# Side-chain swaps in a minibinder against a ModE family regulator

The target was a ModE family transcriptional regulator from Campylobacter.

Target sequence: MQLSARNQLLVEISEVKRGAVNSEIIAKLDEGENLRAIITEQSEEALGLTVNKKVLFIFKASSVILGKVSNEKDLLISAANKIKGKVCDIKLGAVNAEVIIQTRSNHKISSIITNESVKNLDIKMGDEVLALIKASNILIGVNK

Starting binder sequence: GEEENLEYYEELIDLLDEAIEILEEEGDKEKAFSLFFEFQEKKQEGSEKGLEPTPEQAEEVEEKSDEFLDLYQ

Predicted structure:
Amino acid sequence: MQLSARNQLLVEISEVKRGAVNSEIIAKLDEGENLRAIITEQSEEALGLTVNKKVLFIFKASSVILGKVSNEKDLLISAANKIKGKVCDIKLGAVNAEVIIQTRSNHKISSIITNESVKNLDIKMGDEVLALIKASNILIGVNK
Amino acid sequence: GEEENLEYYEELIDLLDEAIEILEEEGDKEKAFSLFFEFQEKKQEGSEKGLEPTPEQAEEVEEKSDEFLDLYQ
Repeated sequence: MQLSARNQLLVEISEVKRGAVNSEIIAKLDEGENLRAIITEQSEEALGLTVNKKVLFIFKASSVILGKVSNEKDLLISAANKIKGKVCDIKLGAVNAEVIIQTRSNHKISSIITNESVKNLDIKMGDEVLALIKASNILIGVNK
Repeated sequence: GEEENLEYYEELIDLLDEAIEILEEEGDKEKAFSLFFEFQEKKQEGSEKGLEPTPEQAEEVEEKSDEFLDLYQ
């Protein structure tokens, strides 16, 4: 397990919301479920981000927060991405664990949390969990 | 089958190794990232077909992909 491990998701852009300073890039993850990234307007233009373009969304596993909630609508938090998945792997390290969830579209998202958090949340194989990902923590890679 | 999974793993590793080599030896970030993007496309294609590397092979792919991103910065 590497603490610097990164999620690297190949996704397709469904919407570009251009603002004065920042642009919000929305990519389809599954039916009715999107991933959102916020980058500067300058970067959005320089990278040529358009609807239907395939891009990489890259974000650290250590930046993914896991929650167990009965209803995600009850969670009032500023993370723009709240992605449901089922725990499909748990890799225990000395003090940290890598928890891998599988979304409905079979994307895998890796989160690195403390062993204490795994215990406190009672995270087990097959559990439904919520991955919380800040849009500003996502880097976008494109093929030229 | 097992032969198809091995071929899939080898293709992924070959792309990653080439991308890393280009960064280290030529410094051509654009060419290297294009190969890295191709690796990601092949990985997604294989996953959609249900191809699964062994846990050890998957770990190697993950380690090399992170190595590439560290070098790319």

All structures and binding outcomes described here were predicted computationally, and none was measured.

## Helix 2 and its surroundings

The first design made the swap F37->A in binder helix 2, where the phenylalanine lay against target L10, K54, V55, L56, V142 and N143. It scored far below the reference, meaning the best design so far, here the starting binder. No reliable complex emerged, probably because a methyl group could not cover this largely nonpolar patch.

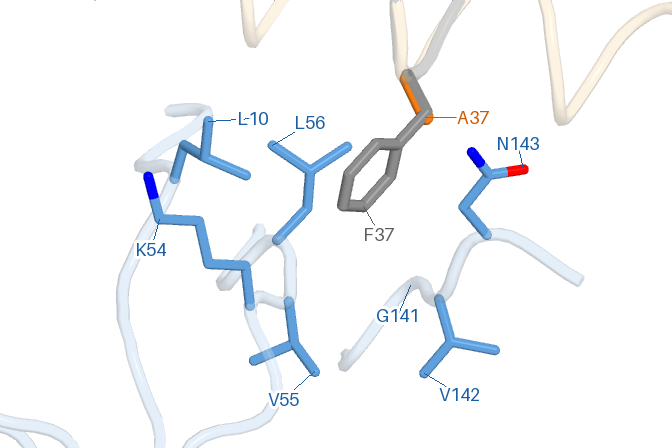
F37->A laid onto the reference pose, with the old side chain gray, the new one orange, and target L10, K54, V55, L56, V142 and N143 blue. These views use one predicted model apiece and draw its polar contacts as dashes; the discussion ignores those that don't recur across predictions.

L12->M changed a helix 1 residue that had no steady contact with the target. The swap was predicted to be neutral. Methionine also stayed clear, and a hydrogen bond from binder D66 to target Q8 disappeared at no evident cost.

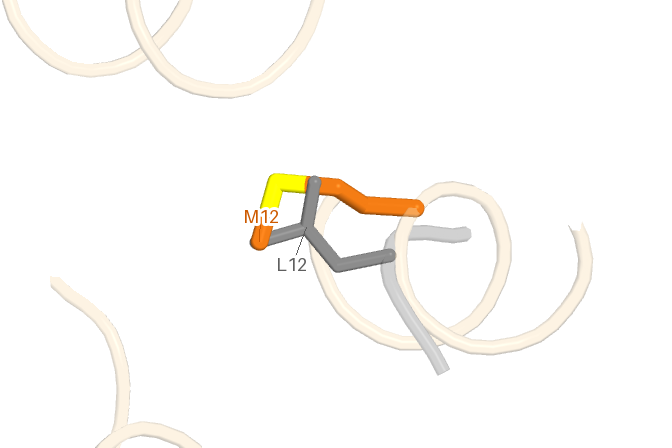
L12->M, with no target residue near enough to draw.

In helix 3, E59->D shortened a glutamate that lacked a regular target partner. The design came out about level with the reference. Aspartate formed a salt bridge with target K91, perhaps worth little because binder E62 already paired with that lysine.

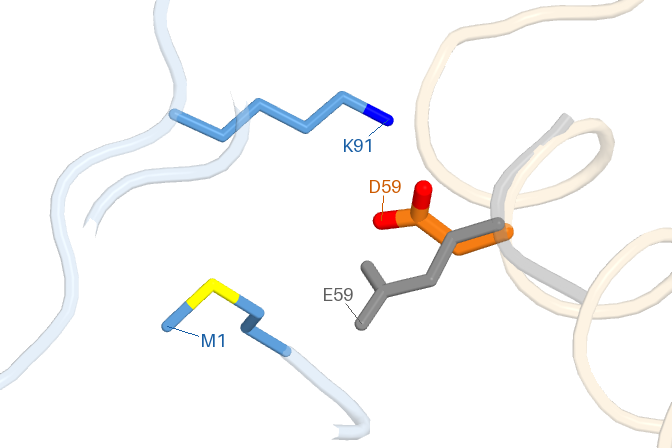
E59->D beside target M1 and K91.

E41->D/E59->D repeated that swap and also shortened binder E41, which rested on target L10. The modelled interface deteriorated. D41 still met L10 and gained a salt bridge to target K54, while D59 only grazed target K91. Binder E63 reached target Q2, and binder D66 lost its bond to target Q8. Since E59->D alone was neutral, D41 was the likelier cause, though its contacts did not explain why.

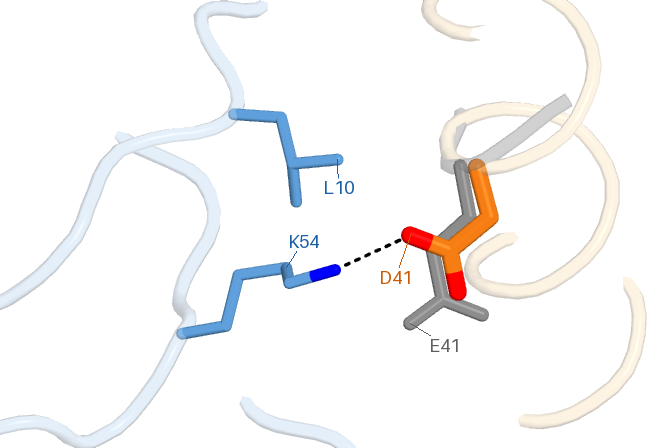
E41->D beside target L10 and K54.

F37->Y/D66->I added a hydroxyl to the ring on the nonpolar patch and replaced a helix 3 aspartate that touched target A5, bonded to target R6 through both backbone and charge, and hydrogen-bonded to target Q8. This was expected to be a much weaker binder. It could not be placed with confidence. Burying a hydroxyl or removing the polar bonds might each have been responsible.

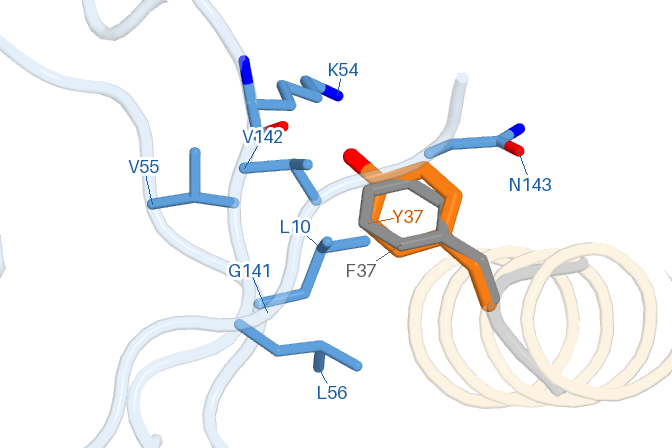
F37->Y laid onto the reference pose, among target L10, K54, V55, L56, V142 and N143.

F36->L removed a neighbouring helix 2 ring, which leaned on target L56. The design fell far behind in the prediction. Leucine only brushed target Q8, and binder Q44, D66 and L69 lost contacts with target L10, Q8 and I58, respectively. The ring apparently helped seat both helices.

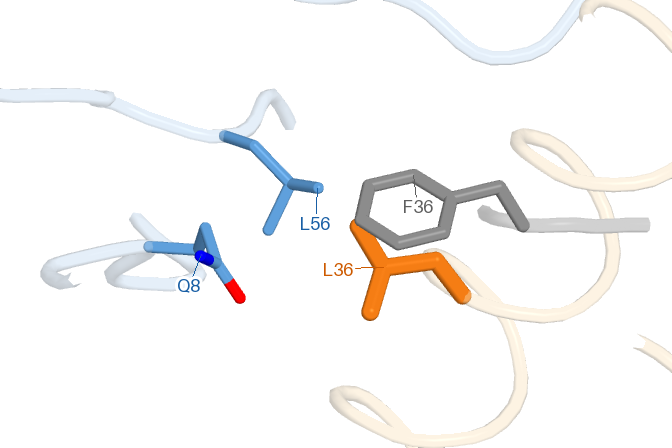
F36->L with target Q8 and L56.

## Helix 3 and the surface around target Q8

S65->A/D66->N altered two helix 3 residues that hydrogen-bonded to target Q8, with D66 also holding target A5 and R6. The modelled interface improved, and this design replaced the starting binder as the reference. A65 scarcely reached Q8, while N66 kept the contact with A5 and a bond to the R6 backbone, without the salt bridge. Alanine's preference for helices, or less charge to bury, may have helped, but neither swap was tested alone.

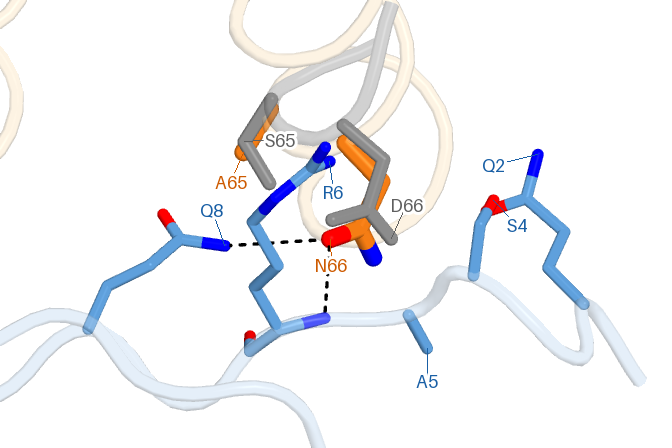
S65->A/D66->N facing target Q2, S4, A5, R6 and Q8.

A65->N put an amide in place of the alanine that skimmed target Q8. The swap was predicted to be deleterious. N65 hydrogen-bonded to Q8, but binder N66 lost target A5 and the R6 backbone, and binder L69 lost target I58. The larger side chain probably bought its bond by displacing the helix.

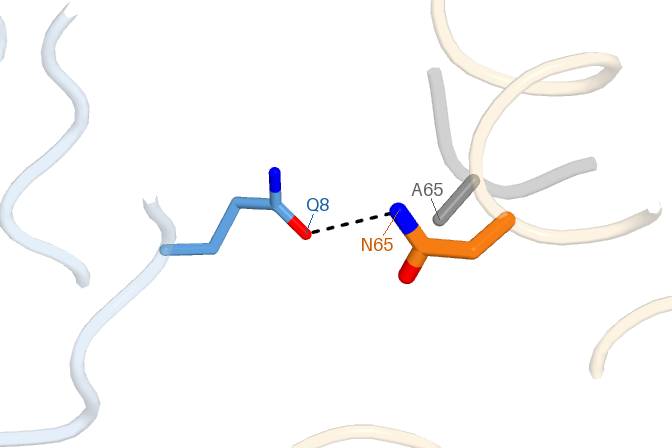
A65->N next to target Q8.

E67->K reversed a helix 3 charge that had no lasting contact with the target. The prediction hardly moved. Lysine found no partner either, suggesting that charge mattered little there.

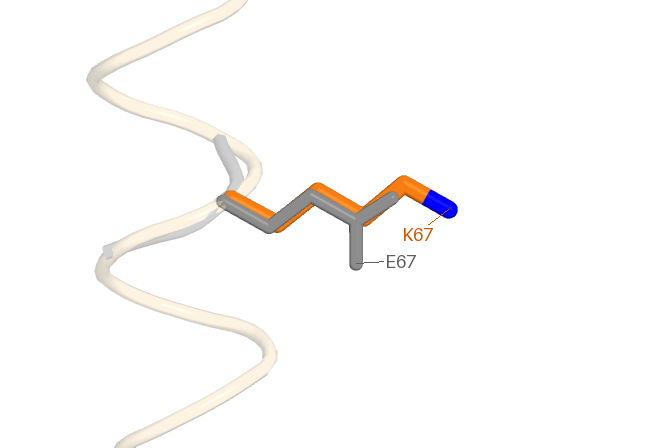
E67->K, with no target residue within drawing range.

Q40->H replaced a helix 2 glutamine that hydrogen-bonded to target Q8 and lay against target L56. The design came out ahead in the prediction and became the reference, carrying A65 and N66 with it. Histidine kept both interactions and also packed against Q8, although binder E41 eased away from target L10. A flat, polar ring plausibly added surface while preserving the hydrogen bond.

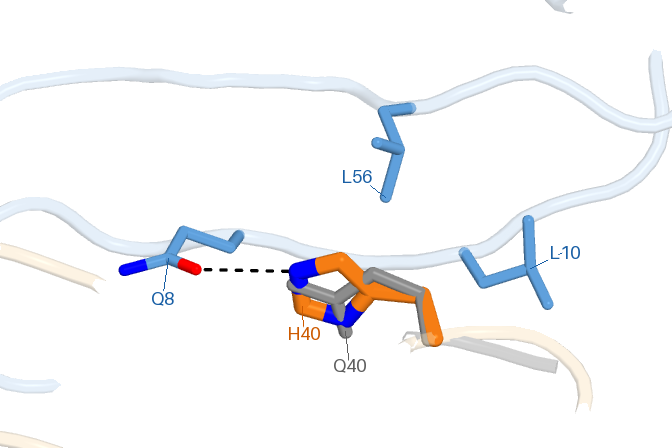
Q40->H among target Q8, L10 and L56.

## The helix 2 phenylalanines and outlying positions

I22->V/E52->V changed a helix 1 residue and a loop residue, neither in steady contact with the target. The pair scored about the same as the reference. Both valines stayed outside the interface, which presumably explained the tolerance.

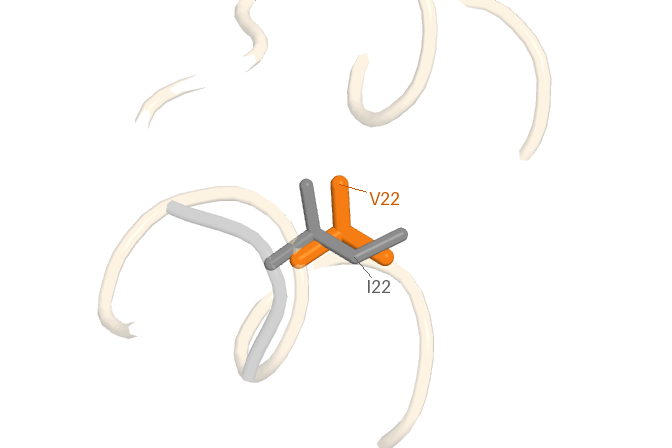
I22->V, with no target residue close enough to show.

F33->L replaced the helix 2 ring that covered target L56, G141 and V142. A weaker binder was predicted. Leucine made only a glancing contact with V142, and binder S34, Q44 and N66 lost interactions with target N143, L10 and Q8, respectively. Extra packing by binder F37, H40 and E41 did not compensate, so the ring's reach seemed important.

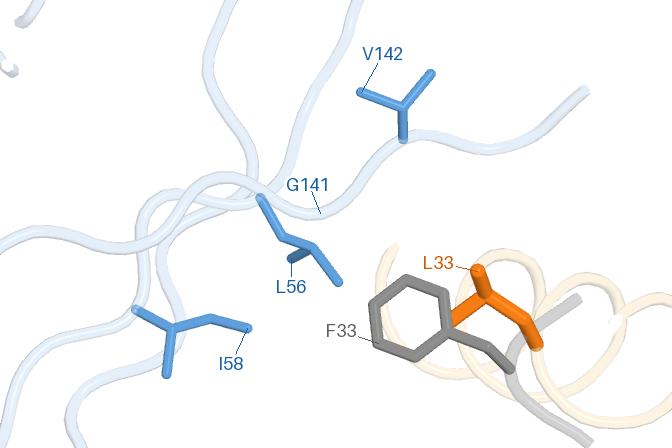
F33->L near target L56, I58, G141 and V142.

F37->W enlarged the ring that now sat on target L10, V55, L56, V142 and N143. This design scored below the reference. Tryptophan kept those partners and added target K54, but binder F33 came off L56 and V142, and binder S34 lost its bond to N143. The indole probably crowded its neighbours.

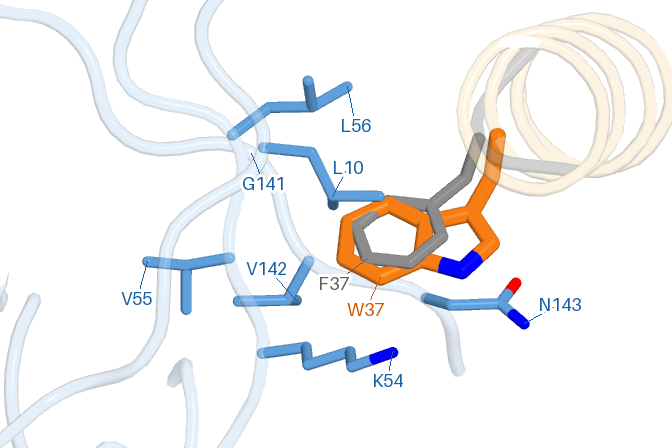
F37->W against target L10, K54, V55, L56, V142 and N143.

Y8->W/S47->T altered binder positions in helices 1 and 2 that had no consistent target contact. The swaps were predicted to be neutral together. Neither new side chain engaged the target, so the added bulk likely fell where there was room.

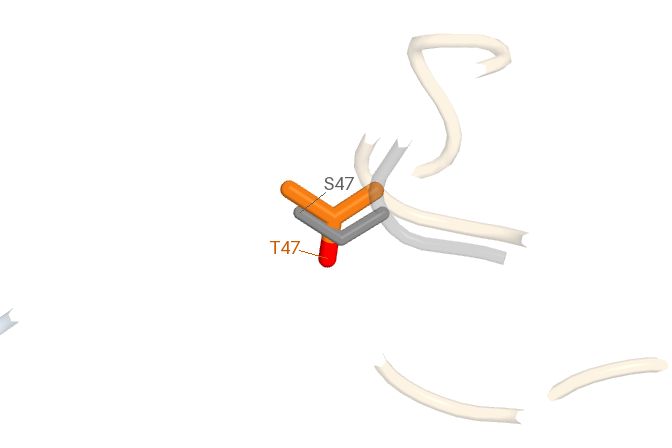
S47->T, with no target residue near enough to appear.

F37->N/E62->D exchanged the phenylalanine on the nonpolar patch for a small amide and shortened the helix 3 glutamate paired with target K91. The design scored far below the reference and had no dependable bound arrangement. Losing the ring was the likelier cause, given F37->A, although D62 may have contributed.

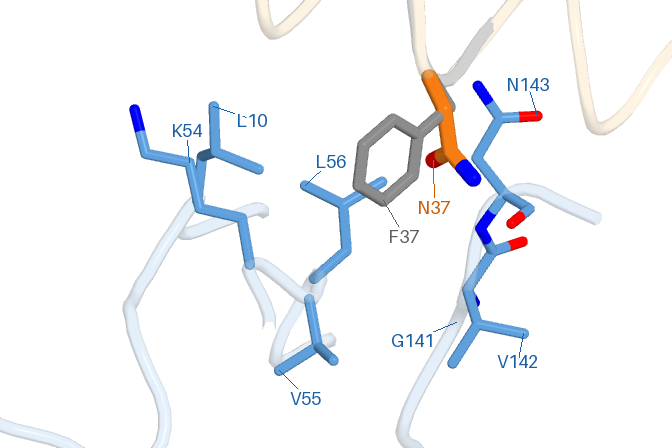
F37->N laid onto the reference pose, with target L10, K54, V55, L56, V142 and N143.

## Binder position 40 and its neighbours

H40->N/L69->I replaced the histidine on target Q8 and L56, along with the helix 3 leucine nestled against target R6, Q8 and I58. The modelled interface deteriorated sharply. N40 retained only L56, I69 no longer reached I58, and binder N66 lost its bond to Q8. Binder F36, E41 and N66 picked up packing on target Q8, L10 and Q2, respectively. Either the shorter amide or isoleucine's different branching could have spoiled the fit.

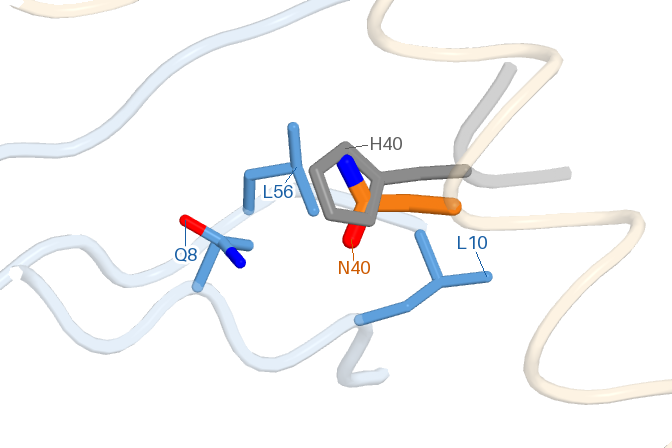
H40->N beside target Q8, L10 and L56.

Farther along helix 2, E48->K flipped a charge that had no stable target partner. The design finished roughly even with the reference in the prediction. Lysine also went unpaired, probably lying too far from the target to matter.

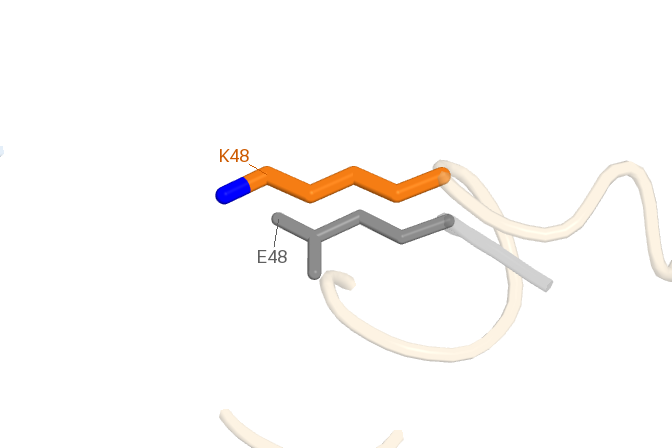
E48->K, with no target residue close enough to include.

H40->L put a purely nonpolar side chain where histidine bonded to target Q8 and touched target L56. The swap was predicted to be strongly deleterious. No convincing complex was obtained, perhaps because leucine offered the Q8 amide no hydrogen bond.

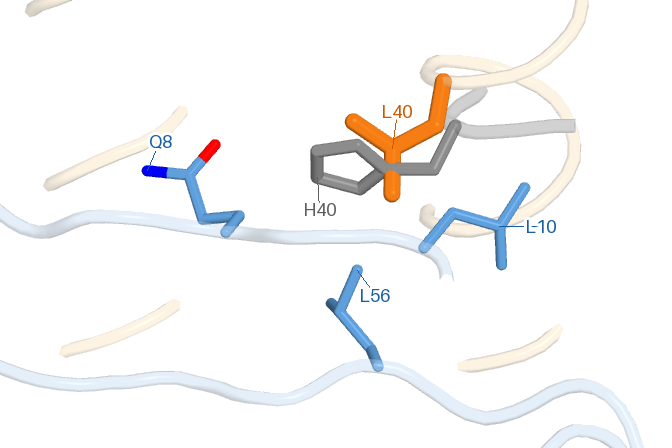
H40->L with target Q8, L10 and L56.

H40->F/E41->Y replaced that same histidine and the adjacent glutamate, which only skimmed target L10 and N143. The design came out far behind in the prediction, and its position on the target was uncertain. Phenylalanine's lack of a polar group could account for this, as with leucine, but the bulky tyrosine could not be excluded.

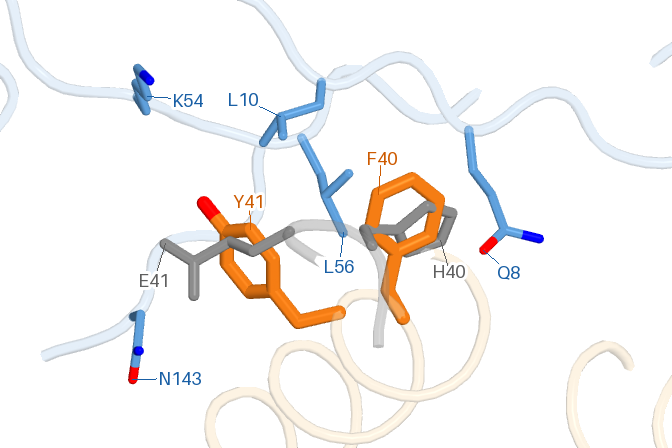
H40->F/E41->Y near target Q8, L10, K54, L56 and N143.

## The whole interface

The best design overall carried Q40->H/S65->A/D66->N and was expected to be a much stronger binder than the starting design.

Final binder sequence: GEEENLEYYEELIDLLDEAIEILEEEGDKEKAFSLFFEFHEKKQEGSEKGLEPTPEQAEEVEEKANEFLDLYQ

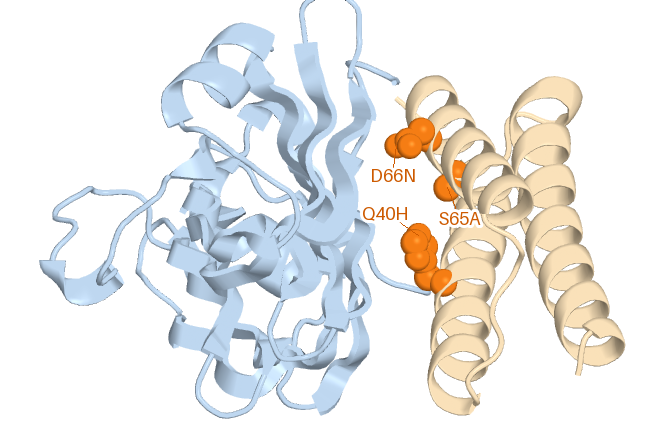
The final complex, with the target pale blue, the binder pale orange, and the side chains from Q40->H/S65->A/D66->N as orange spheres.

The predictions favored phenylalanines at binder positions 33, 36 and 37, gathered around target L56 and extending toward target L10 and V142. Leucine was a poor substitute at 33 and especially at 36, and position 37 suffered from both shrinking and enlarging. At binder position 40 they favored histidine, which could both pack against target Q8 and hydrogen-bond to it. Every design with a nonpolar or shorter residue there fell far behind.

On helix 3, the preferred combination was a small A65 and a neutral, polar N66, which in the final model bonded to target Q2, Q8 and the R6 backbone. Binder L69 supplied nonpolar packing against target R6, Q8 and I58. Around the edge, binder E62 and D70 formed salt bridges with target K91 and R6, and binder S34 and Q44 hydrogen-bonded to target N143 and K54, though none of these positions was tested alone.

Swaps away from the interface and additional salt bridges brought no predicted gain. The predictions also argued against winning a new contact at the expense of neighbouring ones, as happened with asparagine at binder position 65 and tryptophan at 37.